# Shaping a minibinder against holo-[acyl-carrier-protein] synthase

The target was holo-[acyl-carrier-protein] synthase from Bifidobacteriaceae, the enzyme that attaches a phosphopantetheine arm to acyl carrier protein.

Target sequence: MLGLGHDIVDVPAFAEQLGEPGSRMRNLFSTRELWQTAQRARVKRDSEAVHLAARWAGKEAFLKAWCEAISCGAKGDGDIAYPYTLDDFPWSRIEILDDSHGVPHVMLSPEVRCKLRQSLGLPVDGDDQSCEIHISMSHDGSVASAVVTIDCDFDLRLLRECV

Starting minibinder, 89 residues: GARERRREELKREFAEVLREAFGPSISAEDEEEFMEFFDEMREDYDFGFSKEEKIDMLLFMFRRVFGGAPPISKEDIRGLAELLLEFLR

Co-folded model of the target and the binder:
């Protein structure tokens, strides 16, 4: 099963919304994401807004990848069941975090990970190798962008059973 | 198991100390953000941040919630940090 998602964010518009009095946009992000983007902005001497915009693009790209993966898995089986509505989607529980080398990763809370695997027909206790999530982010000028892939290695189990 | 029960006890103790130290200065929504932070630090959800980074995240939360220095003593801040360190053990 494969899902691909892409999203683009207008950084000035995102920054304007983020800075409005009473804005709740920071609630889309976990404490770890807010902390790391603040650290990144200090090191690069730029604004938190561009780093949060890139992560927002990443979260939206992840949702699109997930929706595509569900649709591909449902072919020939009937109805598509989505685990969340858009209004109750747990944005802060889908984290975009940089490792010590600055490489971004999609980190899911245990609950979201379980929902993802159930929606794709995967064992909920399977290892991450059976369902890999990859992300790439970039920003240039006034635009932040992200691409996410979800690739579930169901074929390895089938190949071993056939041999 | 016993470790998970110990962690829930420490989380509850952190919440009690937080409410006692801040009193009316902390909203239910702000308290919930601290509790969500503890959920982020769970062993089965850990990203591999160091203990020093996790303490810095706690201090960052105080600054974000209160817009600056929290209206509590340094002794209370140290007590909350010690509960977090015990939770991470």
């Amino acid at each position: 099963m494969l899902g691909l998602g892409h999203d683009i964010v207008d950084v000035p518009a995102f920054a304007e919304q983020l800075g409005e009095p009473g804005s709740r946009m920071r609630n889309l992000f976990s404490t770890r994401e807010l902390w790391q983007t603040a650290q990144r902005a200090r090191v690069k001497r730029d604004s938190e807004a561009v780093h949060l915009a890139a992560r927002w693009a990443g979260k939206e790209a992840f949702l699109k990848a997930w929706c595509e993966a569900i649709s591909c898995g449902a072919k020939g089986d009937g109805d598509i069941a989505y685990p969340y509505t858009l209004d109750d989607f747990p944005w802060s529980r889908i984290e975009i975090l940089d490792d010590s080398h600055g490489v971004p990763h999609v980190m899911l809370s245990p609950e979201v990970r379980c929902k993802l695997r159930q929606s794709l027909g995967l064992p909920v206790d399977g290892d991450d190798q059976s369902c890999e999530i990859h992300i790439s982010m970039s920003h240039d000028g006034s635009v932040a962008s992200a691409v996410v892939t979800i690739d579930c290695d169901f074929d390895l189990r089938l190949l071993r059973e056939c041999v | 198991g016993a470790r998970e029960r110990r962690r829930e006890e420490l989380k509850r103790e952190f919440a009690e100390v937080l409410r006692e130290a801040f009193g009316p200065s902390i909203s239910a929504e702000d308290e919930e953000e601290f509790m969500e932070f503890f959920d982020e630090m769970r062993e089965d959800y850990d990203f591999g941040f160091s203990k020093e980074e996790k303490i810095d995240m706690l201090l960052f939360m105080f600054r974000r919630v209160f817009g600056g220095a929290p209206p509590i003593s340094k002794e209370d801040i140290r007590g909350l940090a010690e509960l977090l360190l015990e939770f991470l053990r």

The target site combined a helix bearing Thr31, Arg32, Leu34 and Trp35 with a neighbouring stretch, largely strands, from Arg93 to Pro110. All structures and shifts in binding described here came from computation, not from experiment. Each variant was made by changing the best binder so far, called the parent sequence.

## 1. Glutamate 29 to isoleucine, aspartate 46 to asparagine

Binder Glu29 had no lasting target contact, and Asp46 only grazed target Arg32 and Met107. Computed binding went down sharply. Neither replacement engaged the target, and binder Tyr45 lost its hydrogen bonds, suggesting a disturbed loop, though neither change was tested alone.

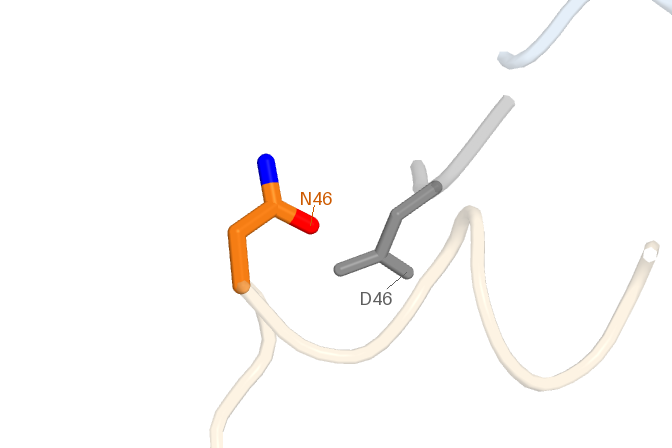
Aspartate 46 to asparagine, with the old side chain gray and the new one orange; target residues, blue in other close-ups, are too distant to appear. Here and below, any dashes link polar atoms that lie close in one sampled model; a bond that most other predictions lack is treated as absent in the text.

## 2. Tyrosine 45 to proline

In the binder's loop, Tyr45 lay against target Met107 through Pro110 and hydrogen-bonded to Glu95 and, through its backbone, Arg32. Predicted affinity was much lower. Proline made no steady contact, so losing the tyrosine's interactions probably explained the drop.

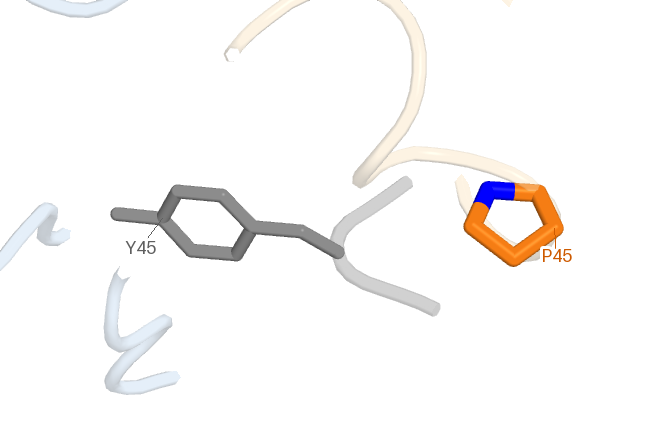
Tyrosine 45 to proline, with no target residue near enough to show.

## 3. Tyrosine 45 to asparagine, glutamate 53 to asparagine

The same tyrosine was replaced along with binder Glu53, which rested on target Trp35. The pair was expected to hurt binding badly. The binder shifted, with Asn53 still touching Trp35 but Asn45 disengaged, making position 45 the likelier cause.

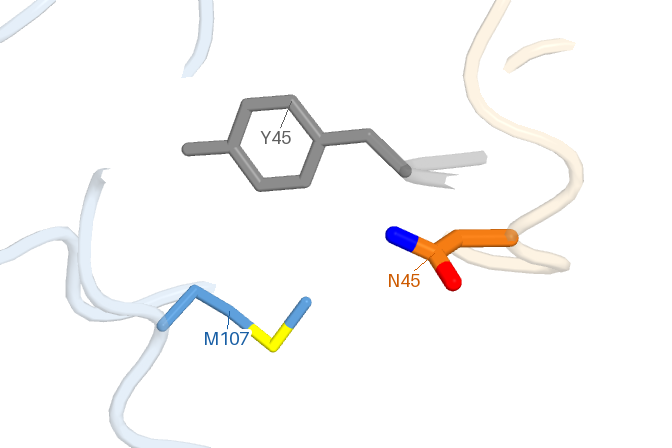
Tyrosine 45 to asparagine, with target Met107.

## 4. Aspartate 44 to asparagine, methionine 57 to tyrosine

Binder Asp44 brushed target Pro110, while Met57, in the binder's third helix, nestled against target Arg32 and Trp35. Computed binding fell steeply. The binder could not be placed reliably, so crowding by the rigid tyrosine ring remained only a guess.

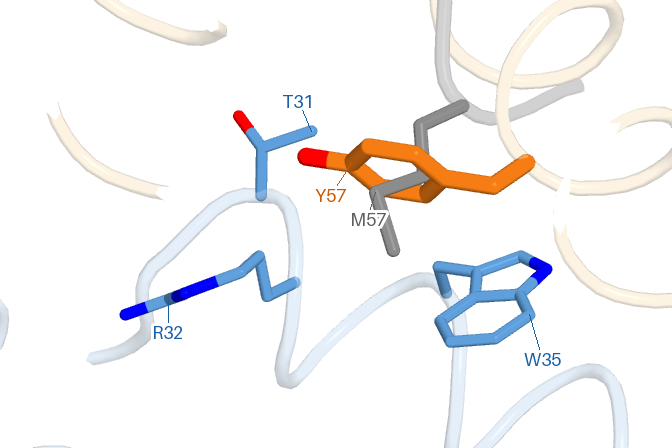
Methionine 57 to tyrosine, with target Thr31, Arg32 and Trp35.

## 5. Aspartate 56 to leucine

Binder Asp56 hydrogen-bonded to target Trp35. The change was predicted to diminish binding greatly. Leucine leaned on the ring instead, the binder moved, and its Glu40 and Tyr45 lost hydrogen bonds to the target helix. A polar partner for the tryptophan may have helped align the interface.

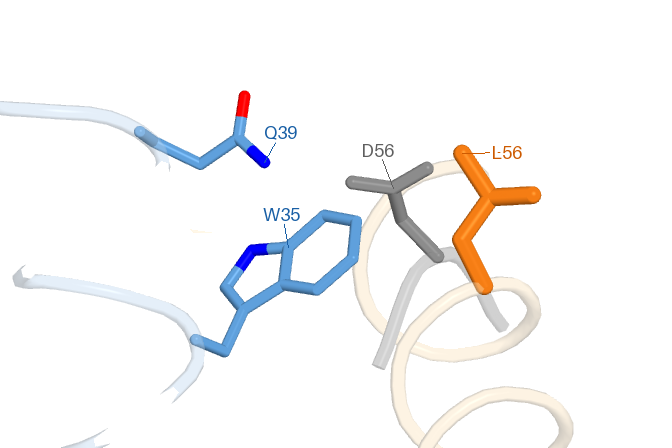
Aspartate 56 to leucine, with target Trp35 and Gln39.

## 6. Phenylalanine 60 to glutamate, arginine 64 to glutamate

Binder Phe60 covered target Leu34, Trp35 and Ala38, and binder Arg64 also touched Leu34. Predicted affinity was far lower, and no dependable arrangement of the complex emerged. Carboxylates are costly to bury and probably suited this hydrophobic patch poorly.

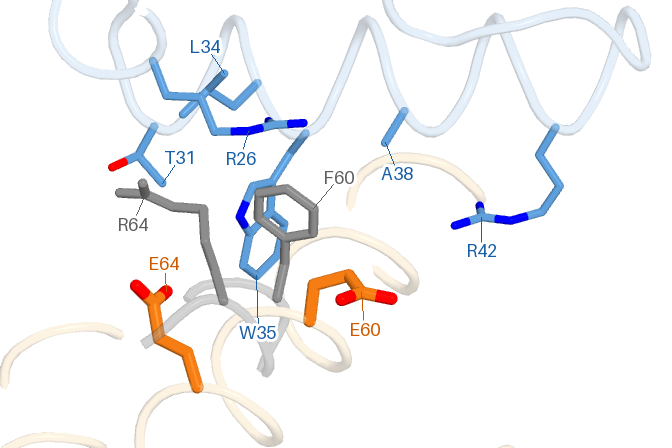
Phenylalanine 60 and arginine 64 to glutamate, with target residues including Leu34, Trp35 and Ala38.

## 7. Methionine 57 to valine

Here the binder's methionine against target Arg32 and Trp35 was changed alone. Computed binding went down. Valine kept both partners, but hydrogen bonds from binder Glu40 to target Thr31 and from binder Asp56 to Trp35 disappeared. The short, branched side chain perhaps fitted less well than flexible methionine.

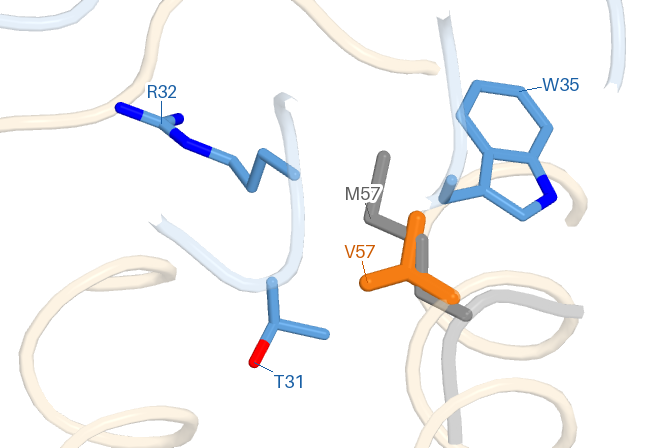
Methionine 57 to valine, with target Thr31, Arg32 and Trp35.

## 8. Glutamate 40 to valine

Glu40, in the binder's second helix, hydrogen-bonded to the backbone of target Thr31 and Arg32, despite lying near the like-charged target Glu95. The change was expected to hurt binding. Valine still contacted Arg32, but its side chain could not accept hydrogen bonds. Those bonds apparently outweighed any repulsion.

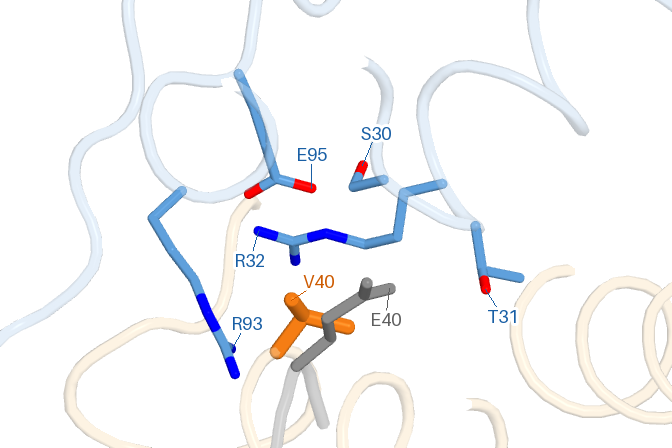
Glutamate 40 to valine, with target residues including Thr31, Arg32 and Glu95.

## 9. Aspartate 44 to asparagine, aspartate 56 to serine

Binder Asp44 scarcely reached target Pro110, and binder Asp56 hydrogen-bonded to target Trp35. Computed binding went up, and this variant became the parent sequence.

Asn44 settled against target Met107 and hydrogen-bonded to the backbone of Leu108, while Ser56 kept the Trp35 bond and also packed against it. Binder Glu43 gained contacts with target Arg32 and Pro110 and a salt bridge to Arg93, whereas binder Tyr45 lost its hydrogen bonds. Asparagine's ability to donate a hydrogen bond may have reorganized the loop, but the two changes' contributions could not be separated.

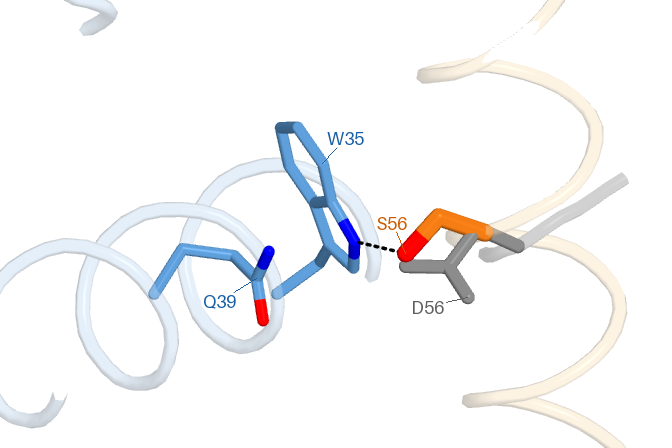
Aspartate 56 to serine, with target Trp35 and Gln39.

## 10. Glutamate 40 to histidine, methionine 41 to leucine

Binder Glu40 now hydrogen-bonded to target Ser30, Thr31 and Arg32, and binder Met41 lay against Arg32. Predicted affinity was much lower than the new parent's. His40 retained only Arg32, Leu41 hardly reached it, and binder Glu43 lost its salt bridge. Both changes plausibly loosened the hold on the target helix.

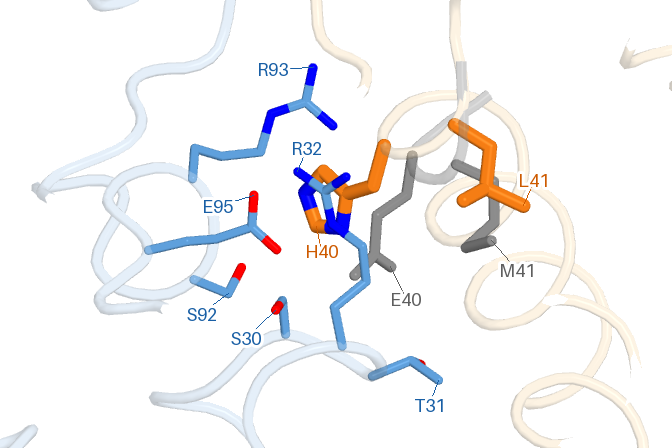
Glutamate 40 to histidine and methionine 41 to leucine, with target residues including Ser30, Thr31 and Arg32.

## 11. Glutamate 36 to aspartate

Binder Glu36 had no persistent target contact. Shortening it was predicted to diminish binding. Aspartate made no contact either, yet binder Glu43 and Asn44 lost hydrogen bonds to the target. The effect seemed indirect, and its mechanism was unclear.

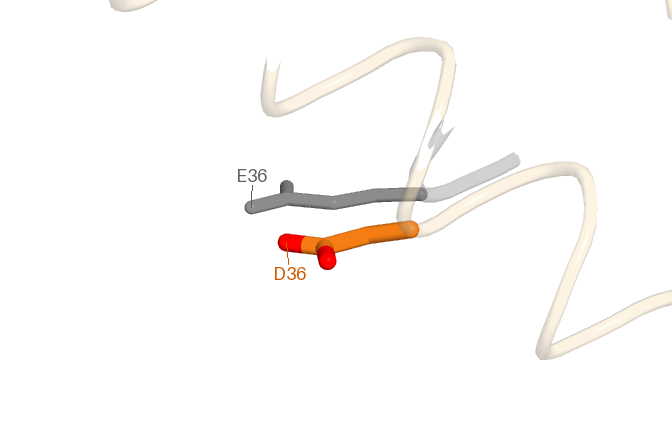
Glutamate 36 to aspartate, with no target residue close enough to draw.

## 12. Lysine 54 to tyrosine

Lys54, in the binder's third helix, did not steadily touch the target. The change was predicted to boost binding and was carried into the parent sequence. Tyrosine only skimmed target Arg32, and binder Arg64 lost a hydrogen bond to target Thr31, so the contacts did not explain the gain.

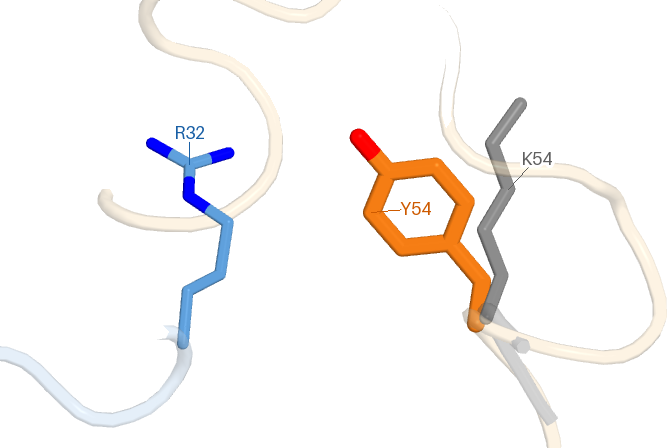
Lysine 54 to tyrosine, with target Arg32.

## 13. Methionine 61 to leucine

Binder Met61 rested on target Thr31. Computed binding stayed about level, and the parent sequence was kept. Leucine lost that contact, and binder Glu40 lost a hydrogen bond to Thr31, suggesting that neither interaction was essential.

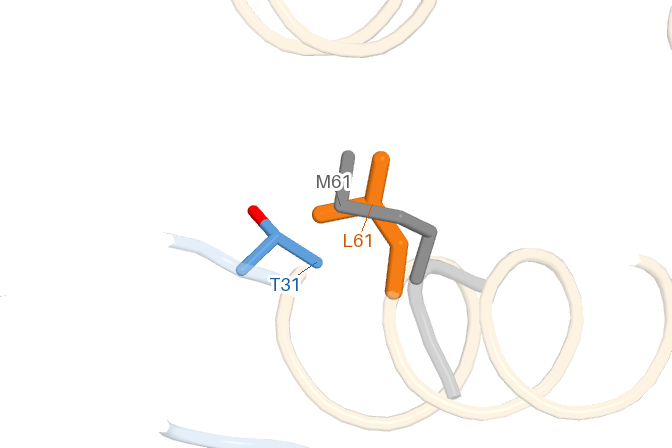
Methionine 61 to leucine, with target Thr31.

## 14. Glutamate 31 to leucine, phenylalanine 47 to leucine

Binder Glu31 lacked a steady target partner, whereas Phe47 lay across target Leu97, Asp98, Asp99, His105 and Met107. Predicted affinity dropped sharply. Leu31 stayed off the target, and Leu47 lost Asp98 while gaining a backbone hydrogen bond with target Ser100. Leucine may have covered this surface less well than a flat ring.

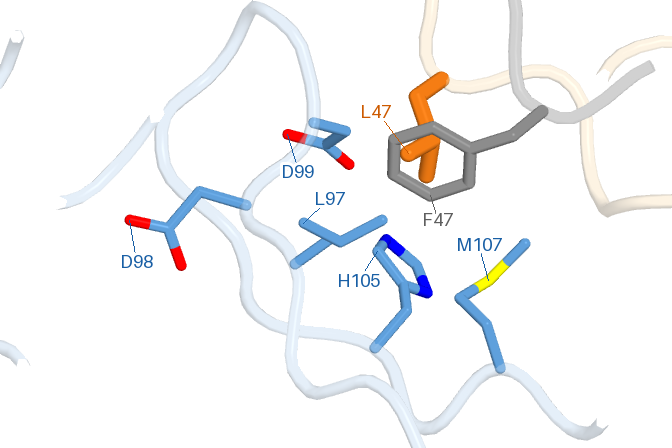
Phenylalanine 47 to leucine, with target Leu97, Asp98, Asp99, His105 and Met107.

## 15. Phenylalanine 14 to isoleucine, phenylalanine 47 to leucine

Binder Phe47, on the target's strands, was changed together with Phe14, a first-helix residue outside the interface. Computed binding again went far down. Leu47 bonded to target Ser100 but lost Asp98 and Met107. The missing ring was a likely cause, although Ile14 might also have disturbed the binder's fold.

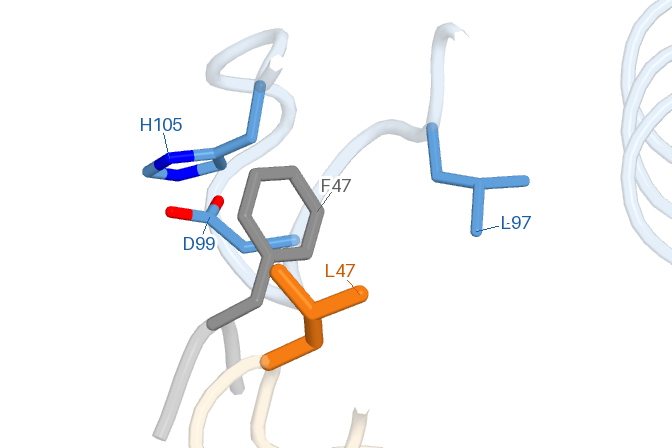
Phenylalanine 47 to leucine, with target Leu97, Asp99 and His105.

## 16. Tyrosine 45 to proline, methionine 61 to leucine

In this parent, binder Tyr45 no longer held the target, while Met61 still touched target Thr31. Predicted affinity was essentially unchanged, and neither change was adopted. Leu61 made no contact, but Pro45 met target Met107 and Leu108 and hydrogen-bonded through its backbone to Arg32. Proline, so costly in variant 2, was probably tolerated because the binder's loop now relied on Glu43 and Asn44 rather than the tyrosine. Although Glu43 lost contacts here, Asn44 gained target Arg32 and Glu95.

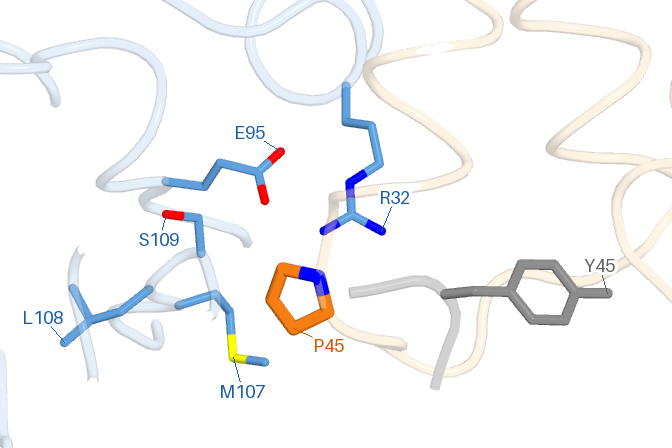
Tyrosine 45 to proline, with target residues including Arg32, Met107 and Leu108.

## 17. Glutamate 40 to leucine, phenylalanine 47 to leucine

Binder Glu40 hydrogen-bonded to target Thr31 and Arg32, and binder Phe47 covered the target's strands. Replacing both was expected to hurt binding severely. Leu40 only grazed Arg32, and Leu47 again traded target Asp98 for Ser100. The binder had probably loosened on both parts of the site.

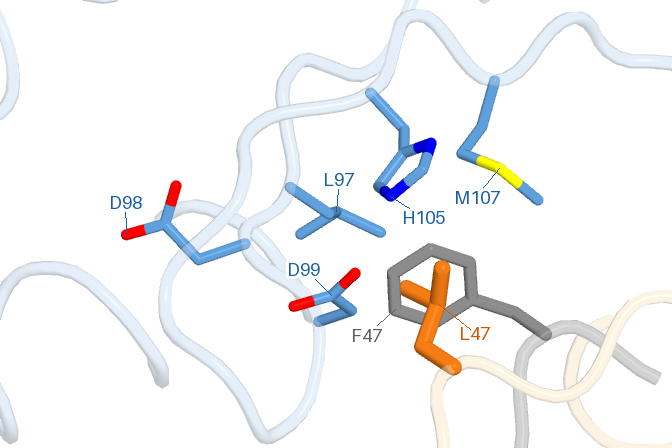
Phenylalanine 47 to leucine, shown with target Leu97, Asp98, Asp99, His105 and Met107.

## What the target wanted from a binder

The best design was variant 12, with higher predicted affinity than the start. It carried aspartate 44 to asparagine, aspartate 56 to serine and lysine 54 to tyrosine.

Final sequence: GARERRREELKREFAEVLREAFGPSISAEDEEEFMEFFDEMRENYDFGFSKEEYISMLLFMFRRVFGGAPPISKEDIRGLAELLLEFLR

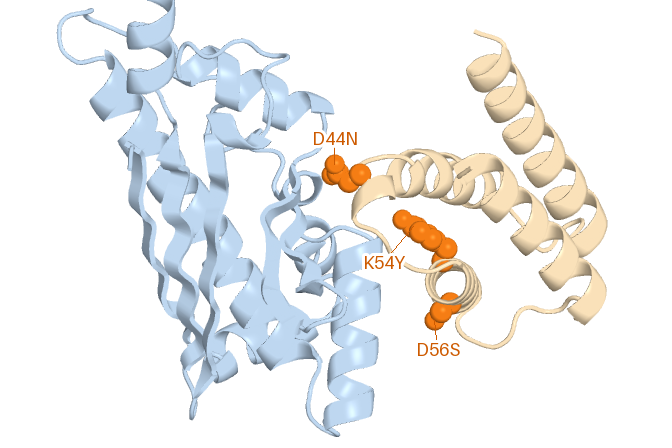
The final complex, with the target pale blue, the binder pale orange and the changed side chains as orange spheres.

At the target helix, the predictions favored a glutamate at binder position 40 to accept hydrogen bonds around target Thr31. Around target Trp35, they favored a binder with a small polar residue at 56, flexible methionine at 57 and, judging from a paired change, a hydrophobic residue at 60. Tyrosine at 54 was also preferred, for unclear reasons.

At the target's strands, they favored phenylalanine at binder position 47, though it was never changed alone, and a loop anchored either by Tyr45 or by Glu43 and Asn44. Whether position 45 could be changed appeared to depend on which anchor was in use.

The predictions argued against aliphatic residues at binder positions 40 and 56, leucine at 47, valine at 57, and acidic side chains facing target Leu34 and Trp35. They also disfavored shortening binder Glu36, even though it had no steady contact with the target.